# An antibody Fv against a DUF2397 family protein

The starting design is an antibody Fv that lies across a largely helical surface of its target, a DUF2397 family protein from Bacillota.

Target sequence, possibly one domain of the protein: MKINEKLTKPITEVNYLRAENVDRYRVIIRFFYEQYEKIQYWLYKEDVFEAMIQTGLFPDYTLDQCQSDLSSLTEWKNLIAIQDTSKVTSIEEFKNRKYRYQLSEYTIEIERMTLKLENLQVEGASLEPTLLERIQYQIMCIETLQDASMEEIHTWWKDLNANFIRLNQNYQDYIRTLNNAKAEEMMKTESFLLFKDTFNKTGYRHH

Starting design: VH: EVQLVESGGGLVKPGGSLKLSCTASGFTFSKSAMSWVRQTPEKRLEWVAFITYLRNSTYYPDTVKGRFTISRDNAENTLYLQMSSLKSEDTAIYYCARVKNMVPDYWGLGTTLTVSS VL: DIQMTQSPSSLSASLGGRVTITCKASQDVSKYLAWYQHKPGKGPRLLIHYYYKLQPGIPSRFSGSGSGRDYSFSISNLEPEDVATYYCLQYYFLNSFGAGTKLELK

The predicted pose of the binder on its target:
């Protein structure tokens, strides 16, 4: 086992997960993460406040609480705050200077982990009867992706890869009930080979 | 401009057969996946058939499987839906649709099928 | 098969107002969710695909959100042309539509 400085370094960005107002912090970080996935990296306090109200979970939530929560998350390095560079022409504008916020790199990965933990479940040793049908359907849909954005192609690839990983993880039990020739034929299908060719032409190799 | 024009609807007795057509223009039909979707009298939308363009692979929901056949003629830019063993439940407006990015993105105006004794 | 439960079945709202329609899937559809507008005598019109992405030419007052099994569609600043029936569609595995929501103006 190799030991380096990063292995033993504290990760302050996880403090929000155990803080007293964890329910508010986790919803705020989830909102930032959802906007991050839509290529909306910068959010204002008012955006966050409206999102918190829309959940219906915090009926007495105030803008002052929202500011305090954003400040705490910034202190814990979950958010990066940058003051807008707009010209300030009055004392009132100076006092009301706007900050915009985005997720830190560590917080993006932490949110990916918490999402994975939320969906973590111990499944039985058997595969769902439709897993192979879902994989086949996903491969056949490649024909419809010719005008898809890079985000849509990335999501499609991640979903397909996740389903193949699920199939592989449950391989032992599935083999007892599955025709191996059928699964092997799926992986050799012309649609799957066209996906590989299309994927290589777009340079989408990191996923 | 994308255009899809359905035709061939009408009145048919239960157990009868009918073939719907859809002529396409304004896009490369031979490189587009296509679908049929119907609207019931209750205003519900139900997918009824899908066809790919590379292998002409076909897919159907259980409600019509074995009774309906989707096909295409790329030389005539025409999509077909052959329907047999028709039931009163098949009464609907039938829409032809183009599929892009896995989703029907352009639909025709529909053609009406009524199955009634 | 994936069932879509759409709520409410009908809505009435004022000009300039906001409405929200929800769809719940019987299983996770991984954001493969679309929203359609349908007016009598016309074909359905695709408004939103991949849960939030507006089609070209669709006004920004239409929006979508959600994840997993739970999705929402909103119209802000309601206009008379928004009177229609709205449908969600899952396309993660085959196609399944919600039952529809009829929108009327007061």
């Amino acid at each position: 086992m190799k030991i380096n400085e990063k292995l033993t370094k504290p990760i302050t960005e996880v403090n929000y997960l155990r803080a007293e107002n964890v329910d508010r912090y986790r919803v705020i970080i989830r909102f930032f993460y959802e906007q991050y996935e839509k290529i909306q990296y910068w959010l204002y306090k008012e955006d966050v406040f409206e999102a918190m109200i829309q959940t219906g979970l915090f009926p007495d939530y105030t803008l002052d609480q929202c500011q305090s929560d954003l400040s705490s998350l910034t202190e814990w390095k979950n958010l990066i705050a940058i003051q807008d560079t707009s010209k300030v022409t009055s004392i009132e504008e100076f006092k009301n200077r706007k900050y915009r916020y985005q997720l830190s790199e560590y917080t993006i990965e932490i949110e990916r982990m918490t999402l994975k933990l939320e969906n973590l479940q111990v499944e039985g040793a058997s595969l769902e009867p439709t897993l192979l049908e879902r994989i086949q359907y996903q491969i056949m849909c490649i024909e419809t992706l010719q005008d898809a954005s890079m985000e849509e192609i990335h999501t499609w690839w991640k979903d397909l890869n996740a389903n193949f990983i699920r199939l592989n993880q449950n391989y032992q039990d599935y083999i007892r009930t599955l025709n191996n020739a059928k699964a092997e034929e799926m992986m050799k299908t012309e649609s799957f080979l066209l996906f590989k060719d299309t994927f290589n032409k777009t340079g989408y190799r990191h996923h | 401009e994308v255009q899809l024009v359905e035709s061939g609807g009408g009145l048919v007795k239960p157990g009868g057969s009918l073939k719907l057509s859809c002529t396409a223009s304004g896009f490369t039909f031979s490189k587009s996946a296509m679908s049929w979707v119907r609207q019931t009298p209750e205003k519900r939308l139900e997918w009824v058939a899908f066809i790919t363009y590379l292998r002409n692979s076909t897919y159907y929901p259980d409600t019509v499987k074995g009774r309906f056949t989707i096909s295409r003629d790329n030389a005539e830019n025409t999509l077909y839906l052959q329907m047999s063993s028709l039931k009163s439940e098949d009464t609907a407006i039938y829409y032809c649709a183009r599929v892009k990015n896995m989703v029907p993105d352009y639909w025709g105006l529909g053609t009406t099928l009524t199955v009634s004794s | 098969d994936i069932q879509m439960t759409q709520s409410p079945s009908s809505l009435s709202a004022s000009l300039g107002g906001r409405v929200t329609i929800t769809c719940k899937a019987s299983q996770d559809v991984s954001k493969y969710l679309a929203w359609y507008q349908h007016k009598p005598g016309k074909g359905p019109r695709l408004l939103i695909h991949y849960y939030y992405k507006l089609q070209p030419g669709i006004p920004s007052r239409f929006s979508g959100s959600g994840s997993g099994r739970d999705y929402s569609f909103s119209i802000s600043n309601l206009e008379p042309e928004d009177v229609a029936t709205y449908y969600c569609l899952q396309y993660y595995f085959l196609n399944s539509f919600g039952a529809g929501t009829k929108l009327e103006l007061k």

Binder residues carry H: for the heavy chain or L: for the light, and target residues have no prefix. Numbering is sequential along each chain. All structures and binding effects here come from evaluating computer-modelled interfaces, not from measurement.

The heavy chain covers the target from M140 to A148, with CDR-H2 against E143 and H:K100 in a salt bridge with D147. In the light chain, CDR-L3 rests on E133, R134 and Y137, while CDR-L1 and CDR-L2 face a helix bearing E151, E152, T155 and D159. Each mutant is made from, and compared with, the best design so far, called the parent.

## L:Y50→L + L:L94→I

Per the model, L:Y50→L + L:L94→I probably leaves affinity about where it was. In CDR-L2, the leucine lies against E152, whereas the tyrosine lay against T155. In CDR-L3, isoleucine still packs on Y137 but loses the backbone hydrogen bond to it. New contacts elsewhere, including a hydrogen bond from L:Y92 to N163, may compensate. The starting design remains the parent.

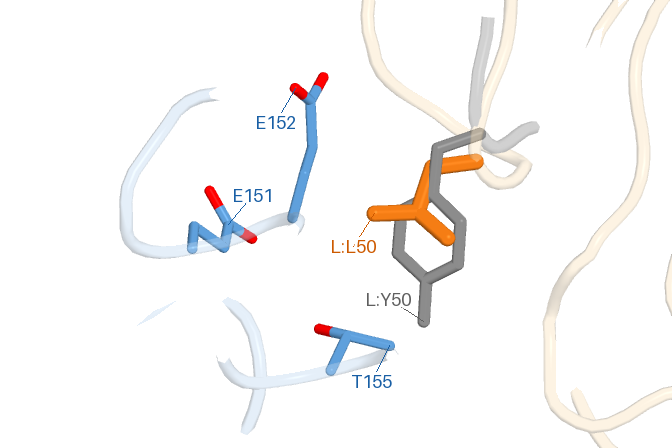
L:Y50→L beside E151, E152 and T155, with the old side chain gray, the new one orange and target residues blue. Throughout, dashed lines are the polar contacts of just the one model drawn; some don't hold up in repeat predictions, and the text doesn't count them.

## L:Y32→R + L:F93→W

The mutant L:Y32→R + L:F93→W is predicted to bind more strongly than its parent. In CDR-L1, a hydrogen bond to D159 becomes a salt bridge, a natural pairing for an acidic helix. In CDR-L3, tryptophan covers E133, R134 and Y137, as phenylalanine did. H:Y59 and H:M102 also come to rest on Y137. The added charge is a plausible cause, though the changes are not tested apart. Both are carried forward.

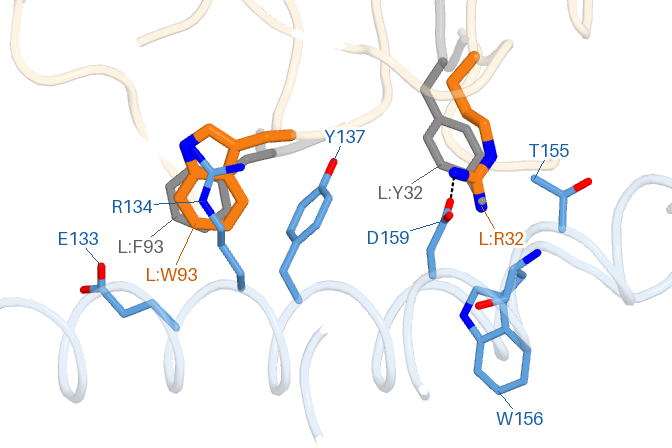
L:Y32→R and L:F93→W with E133, R134, Y137, T155, W156 and D159.

## L:Y51→E + L:Y52→H

With L:Y51→E + L:Y52→H, the forecast for binding is severe impairment. In the parent's CDR-L2, L:Y51 only grazes E151 and L:Y52 hydrogen-bonds to it. The mutant cannot be placed reliably, so its contacts are unknown. A glutamate near E151 may be repelled, and the shorter histidine may not reach its partner. Neither change is kept.

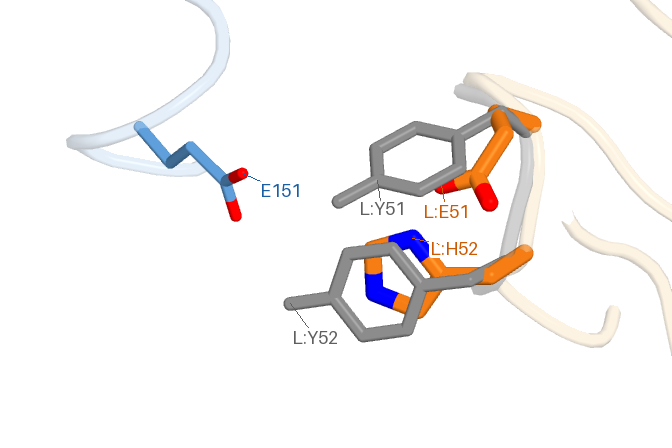
L:Y51→E and L:Y52→H beside E151.

## H:T52→I + H:L54→S

The model suggests that H:T52→I + H:L54→S has little effect on binding. In CDR-H2, isoleucine meets M140 and E143 just as threonine did. Serine gives up the leucine's packing and backbone hydrogen bond at E143, leaving only a faint touch. Neighbouring contacts rearrange, with H:F50 reaching C141, which suggests that this loop has some latitude. The parent stays.

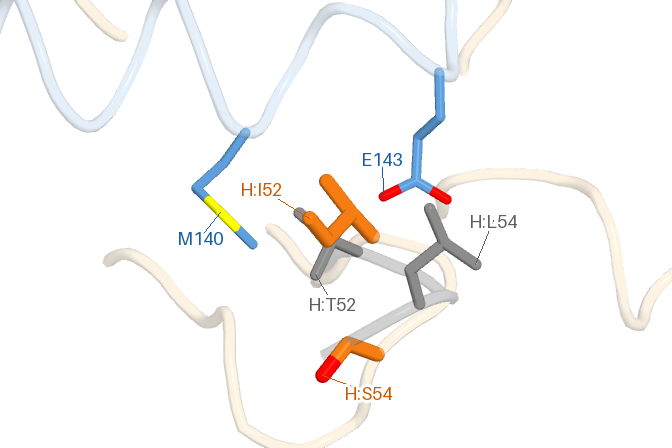
H:T52→I and H:L54→S with M140 and E143.

## H:S32→N + L:Y50→F

According to the model, H:S32→N + L:Y50→F probably raises affinity. H:32, in CDR-H1, has no lasting contact with the target before or after. L:F50 keeps the tyrosine's packing on E151, E152 and T155 but lacks its hydrogen bond to T155. That bond thus seems dispensable, perhaps because it scarcely repays the cost of taking a hydroxyl out of water. An indirect contribution from H:N32 is also possible. This mutant becomes the parent.

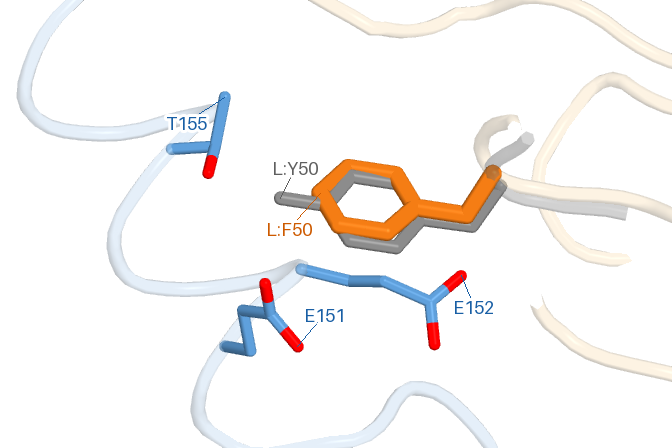
L:Y50→F with E151, E152 and T155.

## L:Y52→R + L:Y92→H

Built from the new parent, L:Y52→R + L:Y92→H is predicted to be the weaker binder. The arginine turns a hydrogen bond to E151 into a salt bridge, but L:K53 loses its own bridge to that residue, so the pairing merely changes hands. In CDR-L3, histidine only brushes R134, Y137 and D159, whereas tyrosine packed on D159. The cost may lie in that looser fit. Both changes are dropped.

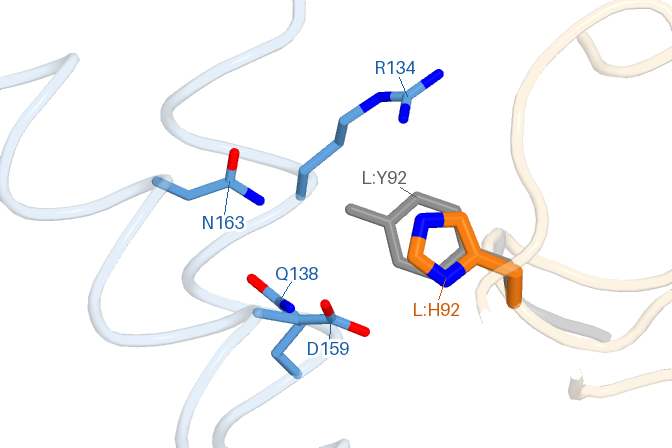
L:Y92→H with R134, Q138, D159 and N163.

## H:N101→S + L:W93→F

If H:N101→S + L:W93→F is introduced, binding is expected to stay much the same. In CDR-H3, serine loses the packing on A148 but keeps the hydrogen bond to T144, which runs between backbones and needs no particular side chain. Phenylalanine at L:93 covers E133, R134 and Y137, as tryptophan does. Either ring appears adequate, hinting that the earlier gain owed more to L:R32. The parent is retained.

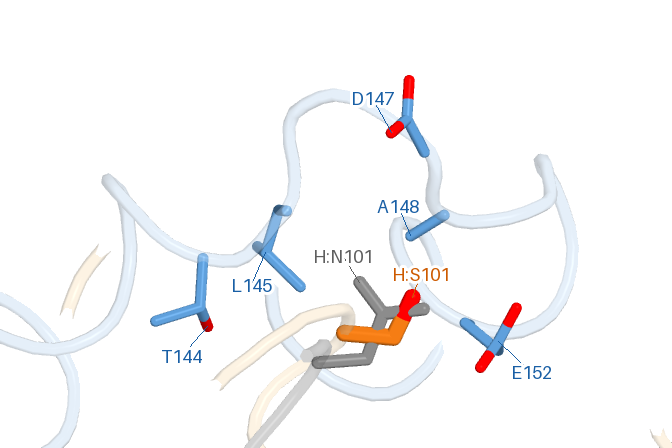
H:N101→S with T144, L145, D147, A148 and E152.

## H:Y53→Q + H:L54→Y

From what the model says, H:Y53→Q + H:L54→Y likely makes little difference to binding. Both new CDR-H2 residues preserve the packing and hydrogen bonds at E143, although glutamine drops the tyrosine's bond to Q146. Much of this grip involves backbone atoms, which may explain its tolerance of different side chains. Neither change is adopted.

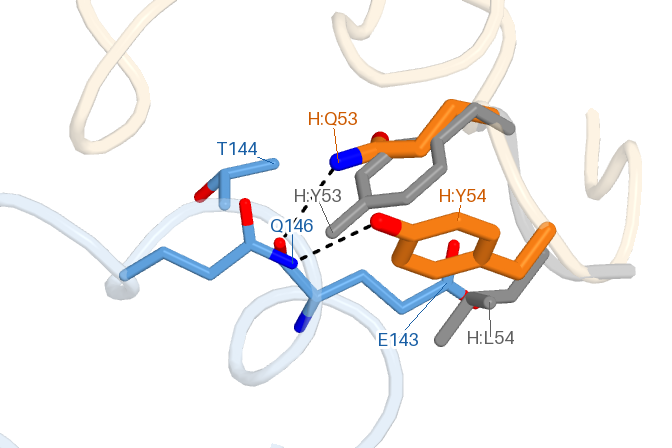
H:Y53→Q and H:L54→Y with E143, T144 and Q146, the old binder superimposed on the new pose.

## L:F50→E + L:Y92→W

Per the model, L:F50→E + L:Y92→W probably lowers affinity sharply. The parent's rings lie on E151, E152 and T155 at L:50 and on D159 at L:92, but no dependable pose emerges for the mutant. Glutamate would bring a negative charge up against E151 and E152, and tryptophan may be too bulky beside D159. Either could be responsible, and the parent stands.

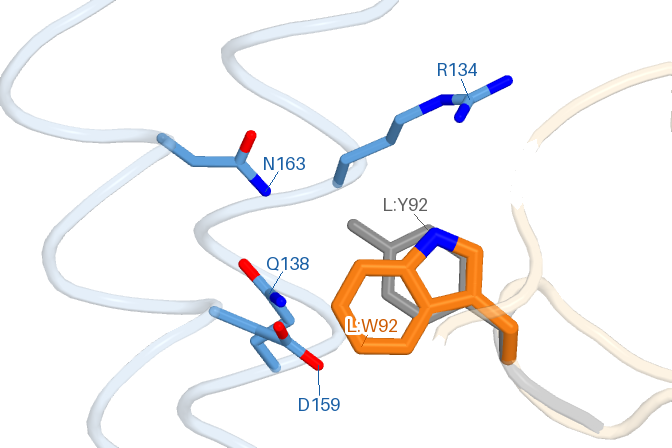
L:Y92→W with R134, Q138, D159 and N163, the mutant superimposed on the parent's pose.

## H:T52→S + L:Y92→F

The mutant H:T52→S + L:Y92→F comes out as a stronger predicted binder than its parent. Serine stays on M140 but no longer touches E143, and phenylalanine packs on D159 as tyrosine did. H:N101 loses its backbone hydrogen bond to T144. These contacts do not explain the gain, though shedding a hydroxyl at L:92 may make that ring easier to bury. Both changes pass into the new parent.

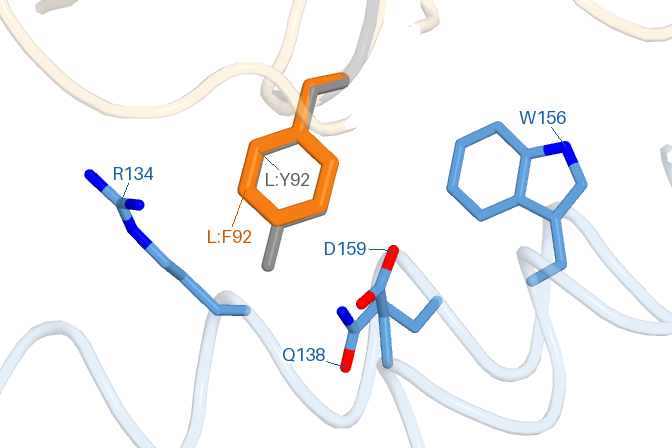
L:Y92→F with R134, Q138, W156 and D159, the old binder superimposed on the new pose.

## L:F50→Y + L:W93→Y

With L:F50→Y + L:W93→Y, the predicted verdict for binding is impairment. L:Y50 regains its hydrogen bond to T155 but stops packing on that residue. L:Y93 keeps R134 and Y137 and loses E133. The result fits a preference for a ring without a hydroxyl at L:50, although the reduced coverage at L:93 could account for it too. The parent is unchanged.

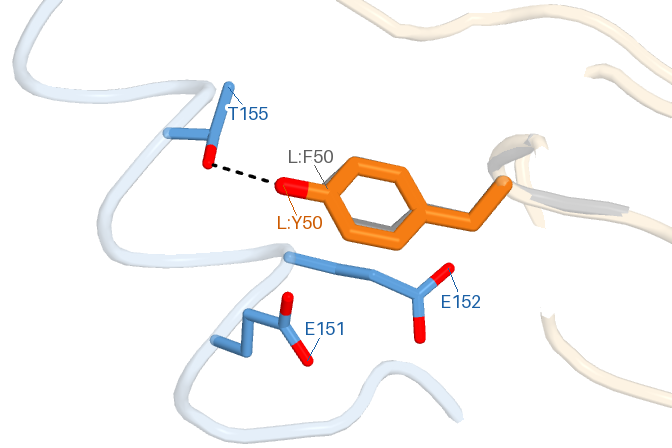
L:F50→Y with E151, E152 and T155, the old binder superimposed on the new pose.

## L:F50→N + L:L94→V

The model indicates that L:F50→N + L:L94→V likely diminishes binding greatly. The small, polar asparagine touches only E152, leaving E151 and T155 uncovered. Valine preserves both the packing and the backbone hydrogen bond at Y137, and H:N101 recovers its bond to T144. Suspicion therefore falls on L:50. Leucine there also met only E152 without an overall penalty, so polarity may matter as well as coverage. The mutant is set aside.

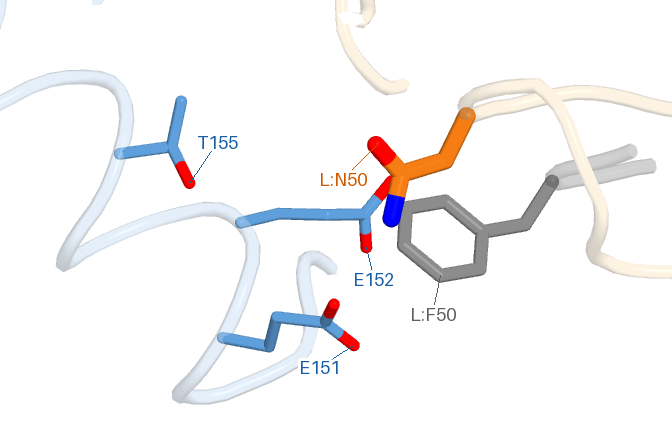
L:F50→N with E151, E152 and T155.

## L:F50→E + L:L94→V

By the model's estimate, L:F50→E + L:L94→V probably cuts affinity steeply. No trustworthy pose is found, so the fate of the parent's contacts with E151, E152, T155 and Y137 is unknown. Glutamate at L:50 has now fared badly alongside different changes, consistent with repulsion from the acidic helix, though a cost from valine cannot be excluded. Neither change is kept.

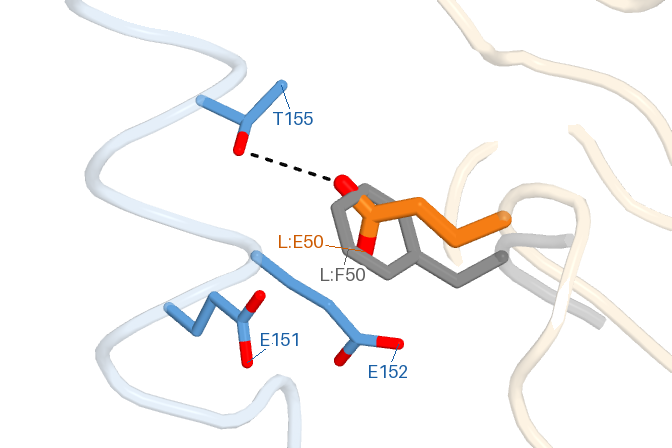
L:F50→E with E151, E152 and T155.

## H:F50→S + L:Y91→W

The mutant H:F50→S + L:Y91→W is predicted to bind far more weakly than its parent. Serine loses the packing that H:F50, in CDR-H2, made on M140. In CDR-L3, tryptophan lies on T144, whereas tyrosine lay on W156. The Fv shifts, gaining a salt bridge from L:K31 to E151 but losing that from H:K100 to D147 and the hydrogen bond from L:Q27 to R134. The original rings may help set the binding position, and both stay.

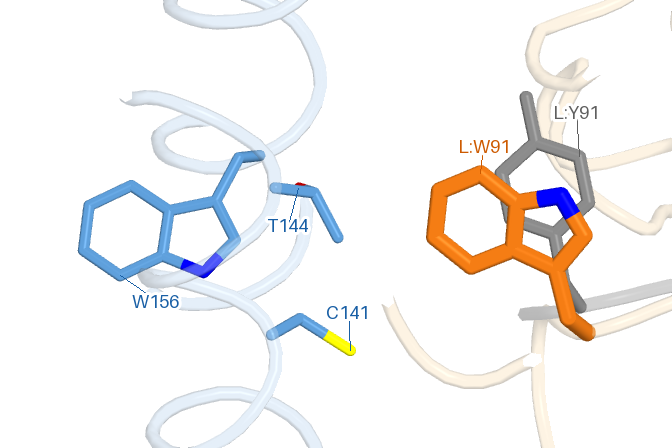
L:Y91→W with C141, T144 and W156.

## L:R32→K + L:F92→Y

If L:R32→K + L:F92→Y is introduced, weaker binding is expected. Lysine keeps the salt bridge to D159 but loses the arginine's packing on T155 and W156. Tyrosine at L:92 packs on D159 just as phenylalanine does. Arginine's broad, flat guanidinium group may offer a fit that charge alone cannot, although the restored hydroxyl may also carry a cost. The parent is kept.

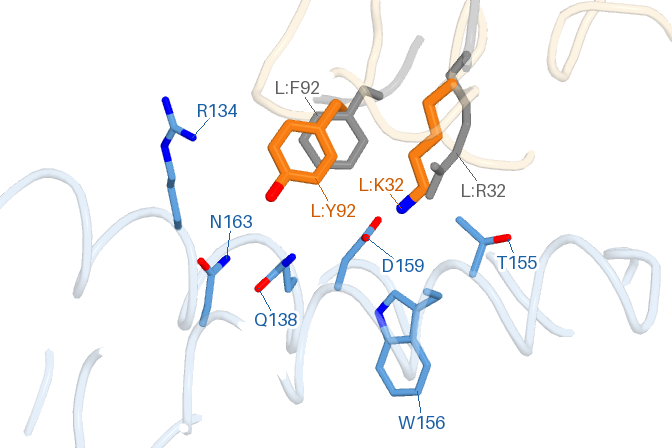
L:R32→K and L:F92→Y with R134, Q138, T155, W156, D159 and N163.

## The final design

The best design overall carries H:S32→N + H:T52→S + L:Y32→R + L:Y50→F + L:Y92→F + L:F93→W. It is predicted to bind far better than the starting design, with moderate confidence in the modelled interface.

Final sequence: VH: EVQLVESGGGLVKPGGSLKLSCTASGFTFSKNAMSWVRQTPEKRLEWVAFISYLRNSTYYPDTVKGRFTISRDNAENTLYLQMSSLKSEDTAIYYCARVKNMVPDYWGLGTTLTVSS VL: DIQMTQSPSSLSASLGGRVTITCKASQDVSKRLAWYQHKPGKGPRLLIHFYYKLQPGIPSRFSGSGSGRDYSFSISNLEPEDVATYYCLQYFWLNSFGAGTKLELK

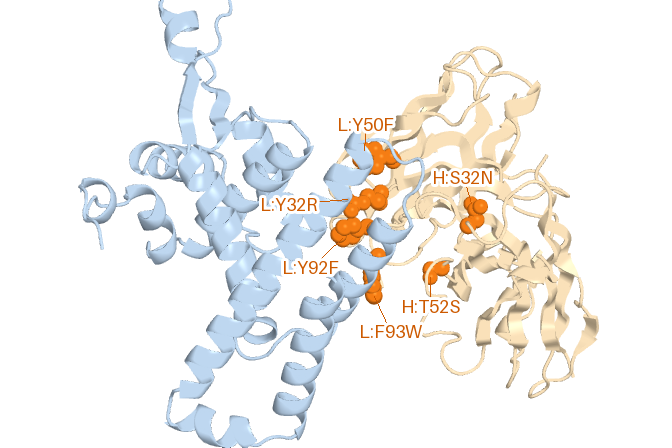
The final complex, with the target pale blue, the binder pale orange and side chains that differ from the start as orange spheres.

## What the target asks of a binder

Along the acidic helix, the predictions favor well-placed positive charge combined with nonpolar rings. Arginine at L:32 pairs with D159 while covering T155 and W156, L:K53 pairs with E151 and E152, and L:Y52 hydrogen-bonds to E151. Phenylalanine is favored at L:50, across E151, E152 and T155, and at L:92, against D159. L:Y91 rests on W156, and tryptophan or phenylalanine at L:93 spans E133, R134 and Y137.

In the heavy chain, H:F50, H:Y59 and H:M102 cover the hydrophobic patch around M140, while H:R55 and H:K100 pair with E143 and D147. H:53, H:54 and H:101 appear tolerant of change, and serine is the choice at H:52.

The predictions argue against glutamate at L:50 or L:51, asparagine at L:50, histidine or tryptophan at L:92, and replacing H:F50 and L:Y91 together. Because every mutant combines changes, these preferences for individual positions remain inferences.